# Talking a Nanobody Through Its Mutations, One Variant at a Time

The target is a cyclic nucleotide-binding domain-containing protein from Janthinobacterium, possibly just one domain of it.

Target sequence: MRVAIVPRDNADLLVHRVSSRGLARGDAVWYITRDRQEATARVFFVSQGMAQLKICFVDSHGEAGWQVPRPRHIQL

Starting nanobody, numbered straight along the chain: DVQLVESGGGSVQAGGSLRLSCAASGKSFFIWSYGWFRQAPGKEREGVAAGQAIDGDTYYADSVKGRFTVSLDNAENTVYLQMNSLKPEDTALYYCAALVEYYDSSGKSVMQWYWGQGTQVTVSS

A model of the two together, with the target as the first chain:
Amino acid sequence: MRVAIVPRDNADLLVHRVSSRGLARGDAVWYITRDRQEATARVFFVSQGMAQLKICFVDSHGEAGWQVPRPRHIQL
Amino acid sequence: DVQLVESGGGSVQAGGSLRLSCAASGKSFFIWSYGWFRQAPGKEREGVAAGQAIDGDTYYADSVKGRFTVSLDNAENTVYLQMNSLKPEDTALYYCAALVEYYDSSGKSVMQWYWGQGTQVTVSS
């Protein structure tokens, strides 16, 4: 899935990053890893013009979440 | 912290080939994604080709599929664009871009896009 990192006001999904796989939950709390064996989904970070999903990273779990209705075709 | 420098642009006749290079330099960083964009006079900048370092996935604009190949040399931190069967319509200023991760002094991951200044490609008929 192609994803763009954009400003908060333009994001479809606010994402909180966590430091381990065991802490990742649902659509909006991600453990980003370079290790393919740990990854449960493949994300291709691209510019906004190429993206299927626009995200903004946020510093807290409480801020994380969908800013639009969850699209059916998105697998996170 | 990170600088991207393009090279390899120039003039070539239609049907010819060019290879663009984009060297990334700086202290301790990781390239997540890389790509090439172009802007012709009077037109908006458009994405040409993109690649992902981890999985090796690539994406190409329909106008260049089968003619252009994007790649990354991880050992040299250099992004390439091999352009074959060039057409006059490919004439543009070509920009390299990369999504780079590094860790700041607090150990926090910073991920942001860096852009080069561009290299001119001119294809004459």
């Amino acid at each position: 899935m192609r994803v763009a990192i954009v400003p908060r006001d333009n994001a479809d999904l606010l994402v909180h990053r966590v430091s381990s796989r065991g802490l990742a939950r649902g659509d909006a709390v991600w453990y980003i890893t370079r290790d393919r064996q740990e990854a449960t989904a493949r994300v291709f970070f691209v510019s906004q013009g190429m993206a299927q999903l626009k995200i903004c990273f946020v510093d807290s779990h409480g801020e994380a979440g969908w800013q639009v209705p969850r699209p059916r075709h998105i697998q996170l | 912290d990170v600088q991207l420098v393009e090279s390899g642009g120039g003039s070539v006749q239609a049907g010819g080939s060019l290879r663009l290079s984009c060297a990334a330099s700086g202290k301790s960083f990781f390239i997540w994604s890389y790509g090439w964009f172009r802007q012709a006079p009077g037109k908006e900048r458009e994405g040409v080709a993109a690649g992902q370092a981890i999985d090796g996935d690539t994406y190409y604009a329909d106008s260049v599929k089968g003619r252009f190949t994007v790649s990354l040399d991880n050992a040299e931190n250099t992004v390439y664009l091999q352009m074959n069967s060039l057409k006059p319509e490919d004439t543009a200023l070509y920009y390299c871009a990369a999504l780079v991760e590094y860790y700041d002094s607090s150990g926090k991951s910073v991920m942001q896009w860096y852009w080069g200044q561009g290299t001119q490609v001119t294809v004459s008929s």

Every structure and binding effect you hear about here is computed; none has been measured.

## 1. Position 32

Let's begin in CDR1, with W to Y at position 32. In the parent sequence, W32 lies against I32, T33 and R34 of the target.

Against the target, W to Y at position 32 makes for a worse binder, by prediction. The model finds no settled placement for this variant, so there are no new contacts to read. Y is still aromatic but smaller, so it probably covers less of that surface. The parent sequence stays.

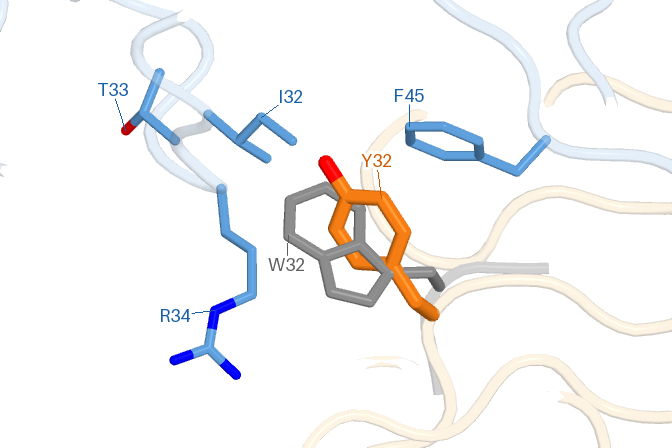
W to Y at position 32, old side chain gray and new one orange, with target residues I32, T33, R34 and F45 in blue. Each close-up shows one of several predicted models, with close polar atoms joined by dashes; the discussion ignores those that don't recur across predictions.

## 2. Positions 54 and 111

Two mutations now: I to V at position 54, in CDR2, and M to W at position 111, in CDR3. I54 touches target R34 and R36, while M111 sits against target F45 and F57.

This pair is predicted to be unfavorable for binding, and we keep the parent sequence. Again the variant has no reliable pose. The mutations arrive together, so neither can be blamed, and the contacts leave the result unexplained.

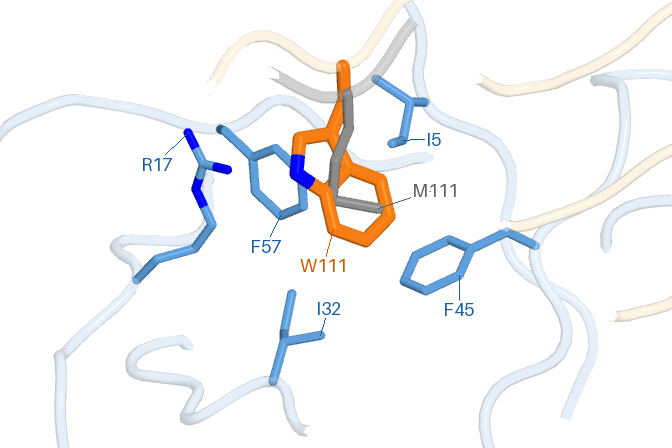
M to W at position 111, with target residues I5, R17, I32, F45 and F57.

## 3. Positions 30, 103, 108 and 111

Four mutations: F to S at position 30, Y to T at 103, K to R at 108 and M to L at 111. F30 rests on target R34, and Y103 only grazes that same arginine. K108 forms a salt bridge with target D59, and M111 covers target F45 and F57.

From what the model says, the set likely diminishes binding, so it is dropped. No dependable pose comes with it. Two aromatic rings near R34 are given up at once, which may be part of the cost, but nothing here separates the four.

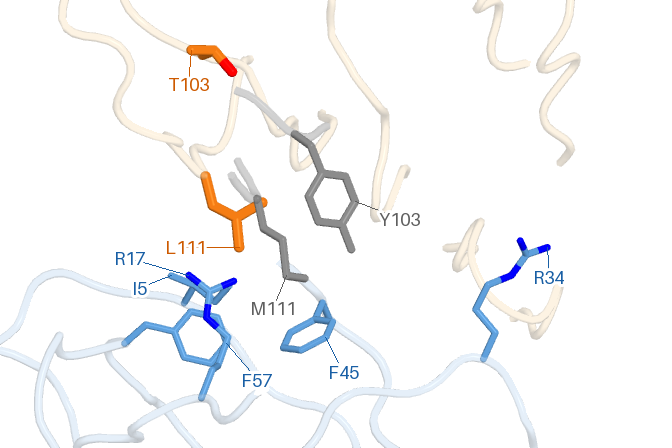
M to L at position 111 and Y to T at position 103, with target residues I5, R17, R34, F45 and F57.

## 4. Positions 50, 55, 58 and 113

Next come A to Q at position 50, D to A at 55, T to R at 58 and W to F at 113. A50 nestles against target F44 and M50. D55 makes salt bridges with target R36 and R42, T58 has a marginal contact with F44, and W113, in CDR3, lies on V46.

Carrying these four, the binder is probably weaker than the parent sequence, which we retain. The model can't place this variant with confidence either. One plausible contributor is Q50, larger and more polar than A beside F44 and M50, though the four remain tangled together.

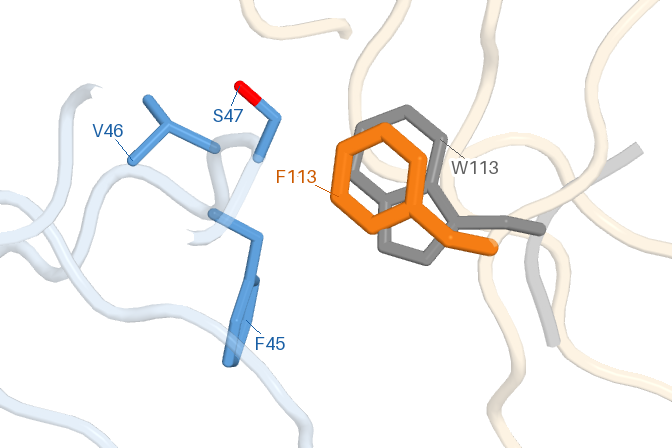
W to F at position 113, with target residues F45, V46 and S47.

## 5. Position 111

Here is M to W at position 111 by itself. The residue being replaced still sits on target F45 and F57.

Against the target, this single mutation makes for a worse binder, the model predicts, and it isn't carried forward. Now we have an isolated result: in this background, W111 is a liability on its own. Why is less clear, since the variant's pose is too uncertain to show what W touches.

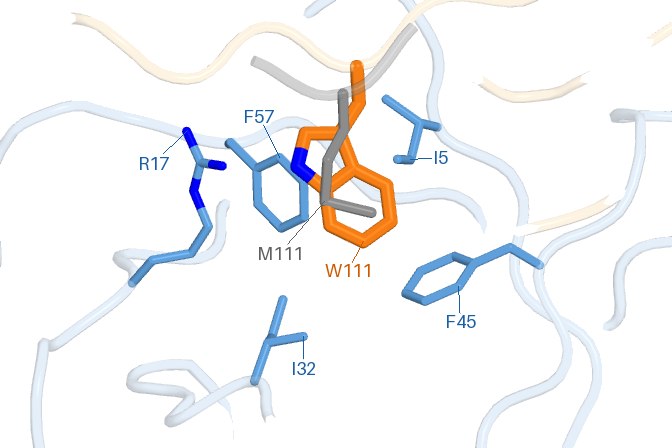
M to W at position 111, with target residues I5, R17, I32, F45 and F57.

## 6. Positions 30 and 50

This variant combines F to L at position 30 with A to W at position 50. F30 leans on target R34, and A50 fits against target F44 and M50.

The combination is predicted to be unfavorable for binding; the parent sequence survives. There is no trustworthy new pose. W is far bulkier than A, so crowding near F44 and M50 is a reasonable suspicion, but L30 may also contribute.

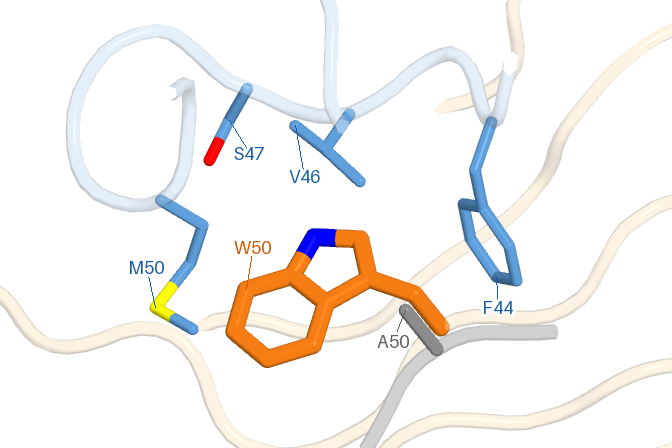
A to W at position 50, with target residues F44, V46, S47 and M50.

## 7. Positions 32 and 59

Back to position 32, now W to V, alongside Y to F at position 59 in CDR2. W32 spans target I32, T33 and R34. Y59 touches target R2 and M50.

From what the model says, the pair likely diminishes binding, and we set it aside. Its placement is unresolved. V is much smaller than W and has no ring, so it probably leaves part of the surface uncovered. The share due to F59, which merely lacks a hydroxyl, is unknown.

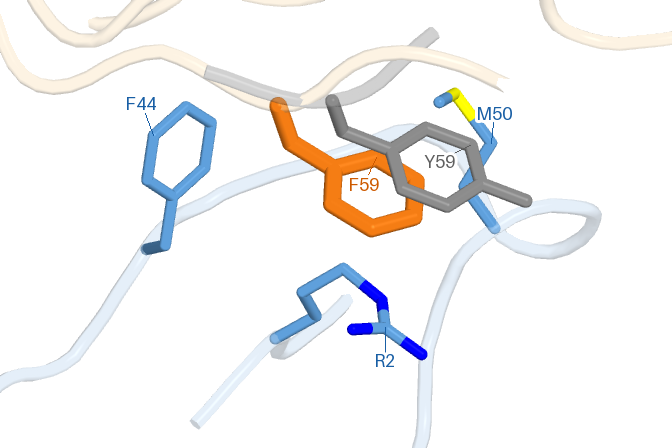
Y to F at position 59, with target residues R2, F44 and M50.

## 8. Positions 30, 33, 55 and 113

Four together: F to K at position 30, S to G at 33, D to Q at 55 and W to F at 113. F30 contacts target R34. The S33 side chain hydrogen-bonds to the backbone of target F45 and also touches that residue. D55 pairs with target R36 and R42, and W113 lies on V46.

Carrying this set, the binder is probably weaker than the parent sequence, so nothing changes. The model offers no firm contacts for it. K30 would bring a positive charge toward the positive R34, a likely penalty, though only one of several possible ones.

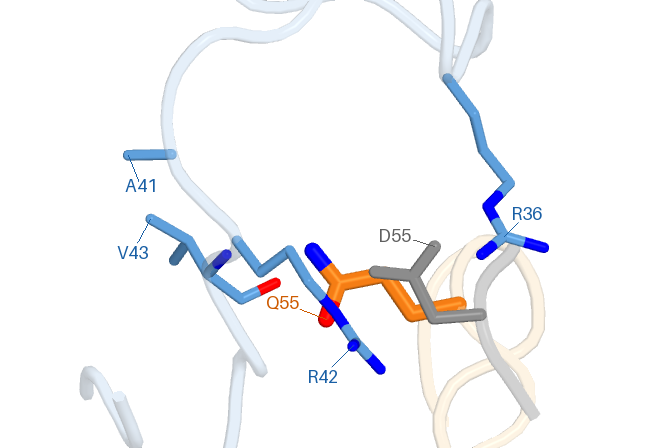
D to Q at position 55, with the variant laid onto the earlier design's pose and target residues R36, A41, R42 and V43.

## 9. Position 30

A single mutation: F to Y at position 30, where F rests on target R34.

Against the target, F to Y makes for a worse binder, again by prediction, and F stays. No secure pose emerges. Y keeps the aromatic ring and adds a hydroxyl, so having a ring is evidently not the whole story. The contacts don't say what is.

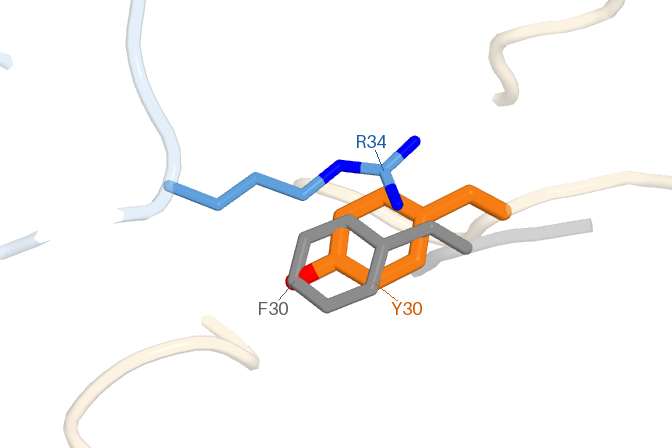
F to Y at position 30, with target residue R34.

## 10. Position 30

Same position, different replacement: F to S, again alone, again at the residue touching target R34.

F to S is predicted to be unfavorable for binding, and the parent sequence holds. The new side chain has no well-defined placement. S is small and polar, so it likely can't replace the contact F makes with R34.

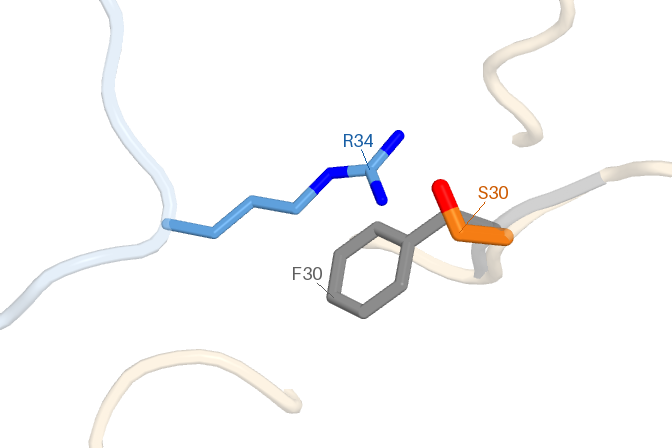
F to S at position 30, with the variant laid onto the earlier design's pose and target residue R34.

## 11. Positions 52, 54, 55 and 108

Four mutations: Q to S at position 52, I to V at 54, D to T at 55 and K to N at 108. The Q52 side chain hydrogen-bonds to the backbone of target V43, and Q52 touches F44. I54 meets target R34 and R36, D55 bridges to R36 and R42, and K108 pairs with target D59.

From what the model says, this set likely enhances binding, and it becomes the new parent sequence. S52 keeps F44 but loses the V43 bond. V54 keeps R34 and gains a backbone hydrogen bond to R36. T55 trades its salt bridges for backbone hydrogen bonds to R36 and R42. N108 has no lasting target contact, while Y59 picks up F44. The new backbone bonds may offset the lost charge pairs, but no single mutation earns the credit.

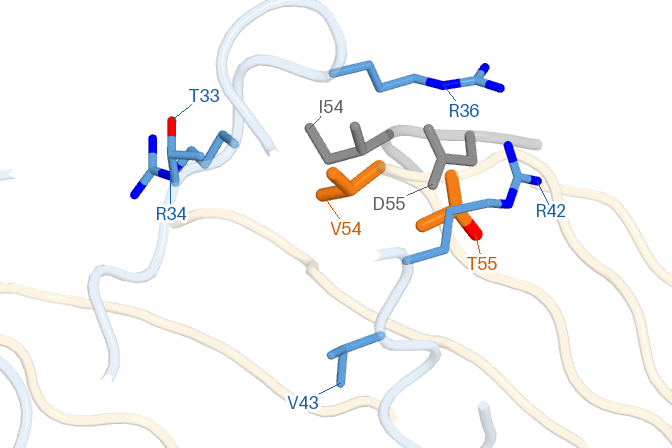
D to T at position 55 and I to V at position 54, with target residues T33, R34, R36, R42 and V43.

## 12. Position 111

In this new background we try M to W at position 111 once more. M111 now touches target I5, F45 and F57.

Carrying W111, the binder is probably stronger than the parent sequence, and W is kept. It holds all three contacts and adds target I32. There is a price: L99 loses I5, and S109 loses both hydrogen bonds to target R17. W's larger aromatic surface likely outweighs that. Remember that the same mutation fared badly in variant 5, so background matters, though the contacts don't reveal which earlier change makes the difference.

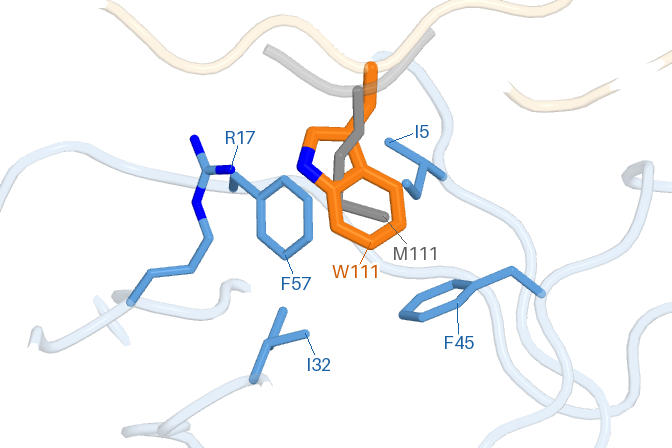
M to W at position 111, with target residues I5, R17, I32, F45 and F57.

## 13. Positions 51 and 55

Two CDR2 mutations: G to Q at position 51 and T to L at position 55. G51 just brushes target F44. T55 makes a backbone hydrogen bond to target R36 and touches R42.

Against the target, the pair makes for a better binder, the model predicts, and both are carried forward. Q51 still only brushes F44. L55 keeps what T55 had and adds F44, and S109 regains its two hydrogen bonds to R17. L's nonpolar side chain probably suits F44, but Q51 hasn't been tested separately.

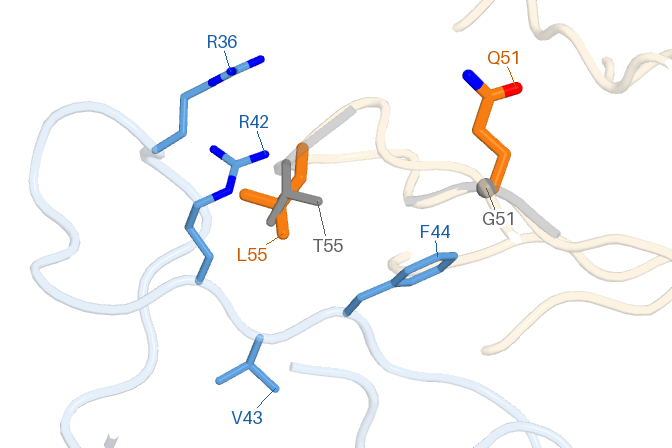
T to L at position 55 and G to Q at position 51, with target residues R36, R42, V43 and F44.

## 14. Positions 30, 51, 111 and 113

Now F to Y at position 30, Q to G at 51, W to L at 111 and W to Y at 113. F30 sits on target R34, and Q51 brushes F44. W111 covers target I5, I32, F45 and F57, while W113 touches V46 and S47.

This set is predicted to be highly unfavorable for binding, so the parent sequence remains. The model can't settle its pose. L is smaller than W and likely covers less of that nonpolar patch, but four changes share the blame.

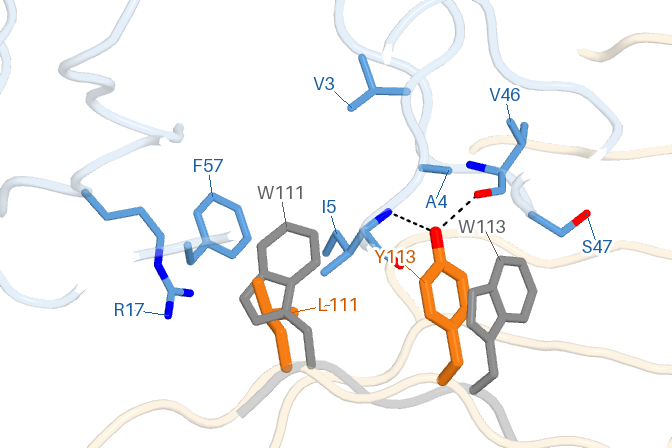
W to L at position 111 and W to Y at position 113, with target residues V3, A4, I5, R17, V46, S47 and F57.

## 15. Positions 33, 55, 57 and 101

Here are S to G at position 33, L to Y at 55, D to S at 57 and E to Q at 101. The S33 side chain hydrogen-bonds to the backbone of target F45. L55 has its backbone bond to R36 and touches R42 and F44. D57 forms a salt bridge with target R42 and contacts F44, and E101 forms one with target R34.

From what the model says, this set likely diminishes binding by a wide margin, and it is rejected. G33 and Q101 have no steady target contacts. Y55 touches R36 and R42 but loses the backbone bond and F44. S57 keeps only F44, and S109 loses one of its hydrogen bonds to R17. Removing two negative charges that face arginines is a likely cause, though not an isolated one.

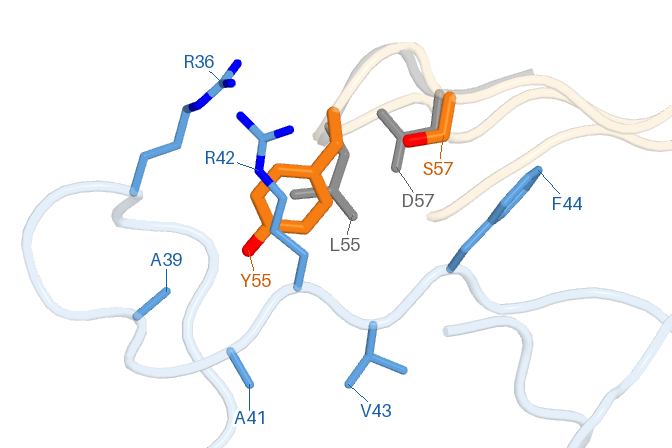
L to Y at position 55 and D to S at position 57, with target residues R36, A39, A41, R42, V43 and F44.

## 16. Positions 111 and 113

Two of variant 14's mutations return without the others: W to L at position 111 and W to Y at 113. W111 spans target I5, I32, F45 and F57; W113 touches V46 and S47.

Carrying this pair, the binder is probably much weaker than the parent sequence, which we keep. L111 retains I5 and F57 but loses I32 and F45. The Y113 side chain gains hydrogen bonds to the backbones of I5 and V46, and Y113 touches I5, V46 and S47. L99 also reaches I5. Those gains apparently don't repay the loss of W111's broad nonpolar contact.

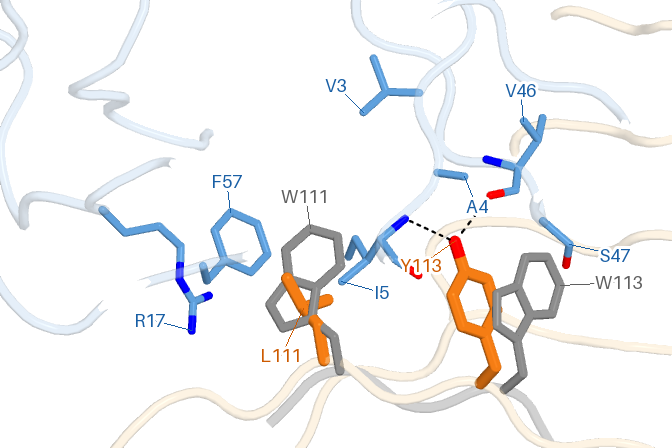
W to L at position 111 and W to Y at position 113, with target residues V3, A4, I5, R17, V46, S47 and F57.

## 17. Positions 30 and 52

Last, F to Y at position 30 with S to L at position 52. F30 contacts target R34, and S52 contacts target F44.

Against the target, the pair makes for a much worse binder, by prediction, and it is not adopted. Its pose is uncertain. L is bulkier than S and may crowd F44, but Y30 arrives with it, so the two can't be separated.

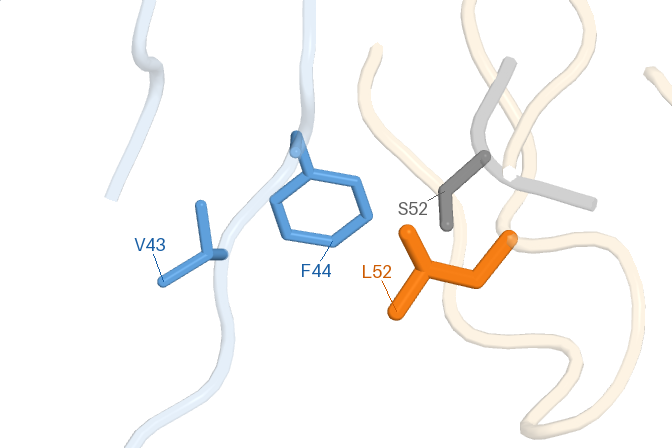
S to L at position 52, with target residues V43 and F44.

## Where we end up

The overall best is variant 13, predicted to bind far better than the starting nanobody. It differs at six positions: Q51, S52, V54, L55, N108 and W111.

Final sequence: DVQLVESGGGSVQAGGSLRLSCAASGKSFFIWSYGWFRQAPGKEREGVAAQSAVLGDTYYADSVKGRFTVSLDNAENTVYLQMNSLKPEDTALYYCAALVEYYDSSGNSVWQWYWGQGTQVTVSS

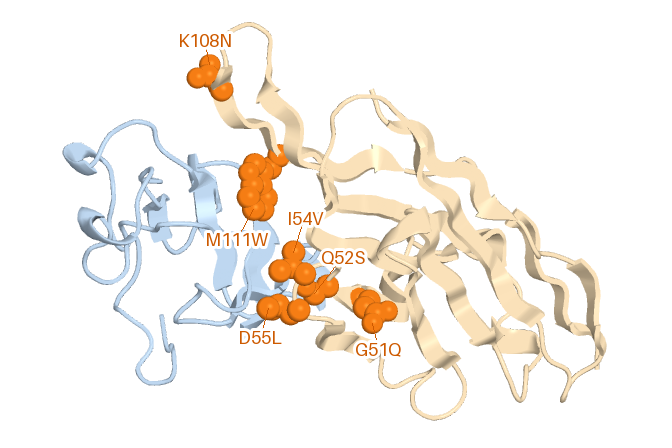
The whole final complex, target pale blue and binder pale orange, with the side chains that differ from the start as orange spheres.

## What this target wants from a binder

The target offers a nonpolar patch, I5, I32, F44, F45, M50 and F57, edged by arginines R17, R34, R36 and R42. The predictions favor large aromatic side chains on much of it. W32 is the clearest case, since even Y alone does worse. F30 looks equally particular: Y and S each fail alone in the starting background. W111 pays off only after the CDR2 and position 108 changes, so its value depends on its surroundings. W113 also looks worth keeping, though F and Y there were only tried in company.

Small residues seem to suit positions 50 and 52, beside F44. Q and W at 50, and L at 52, all appear in losing combinations.

Toward the arginines, the predictions favor keeping D57 and E101, although they were only removed together with other changes. Position 55 doesn't need a charge: T and then L are carried forward there, each alongside other mutations. The side chains of S33 and S109 offer useful hydrogen bonds, S109 being untested by mutation. The salt bridge from K108 appears dispensable, at least in the combination that replaced it.

What to avoid, then: shrinking the aromatics at 30 and 32, adding bulk at 50, and placing positive charge near R34. The last two rest on grouped mutations, so hold them more loosely.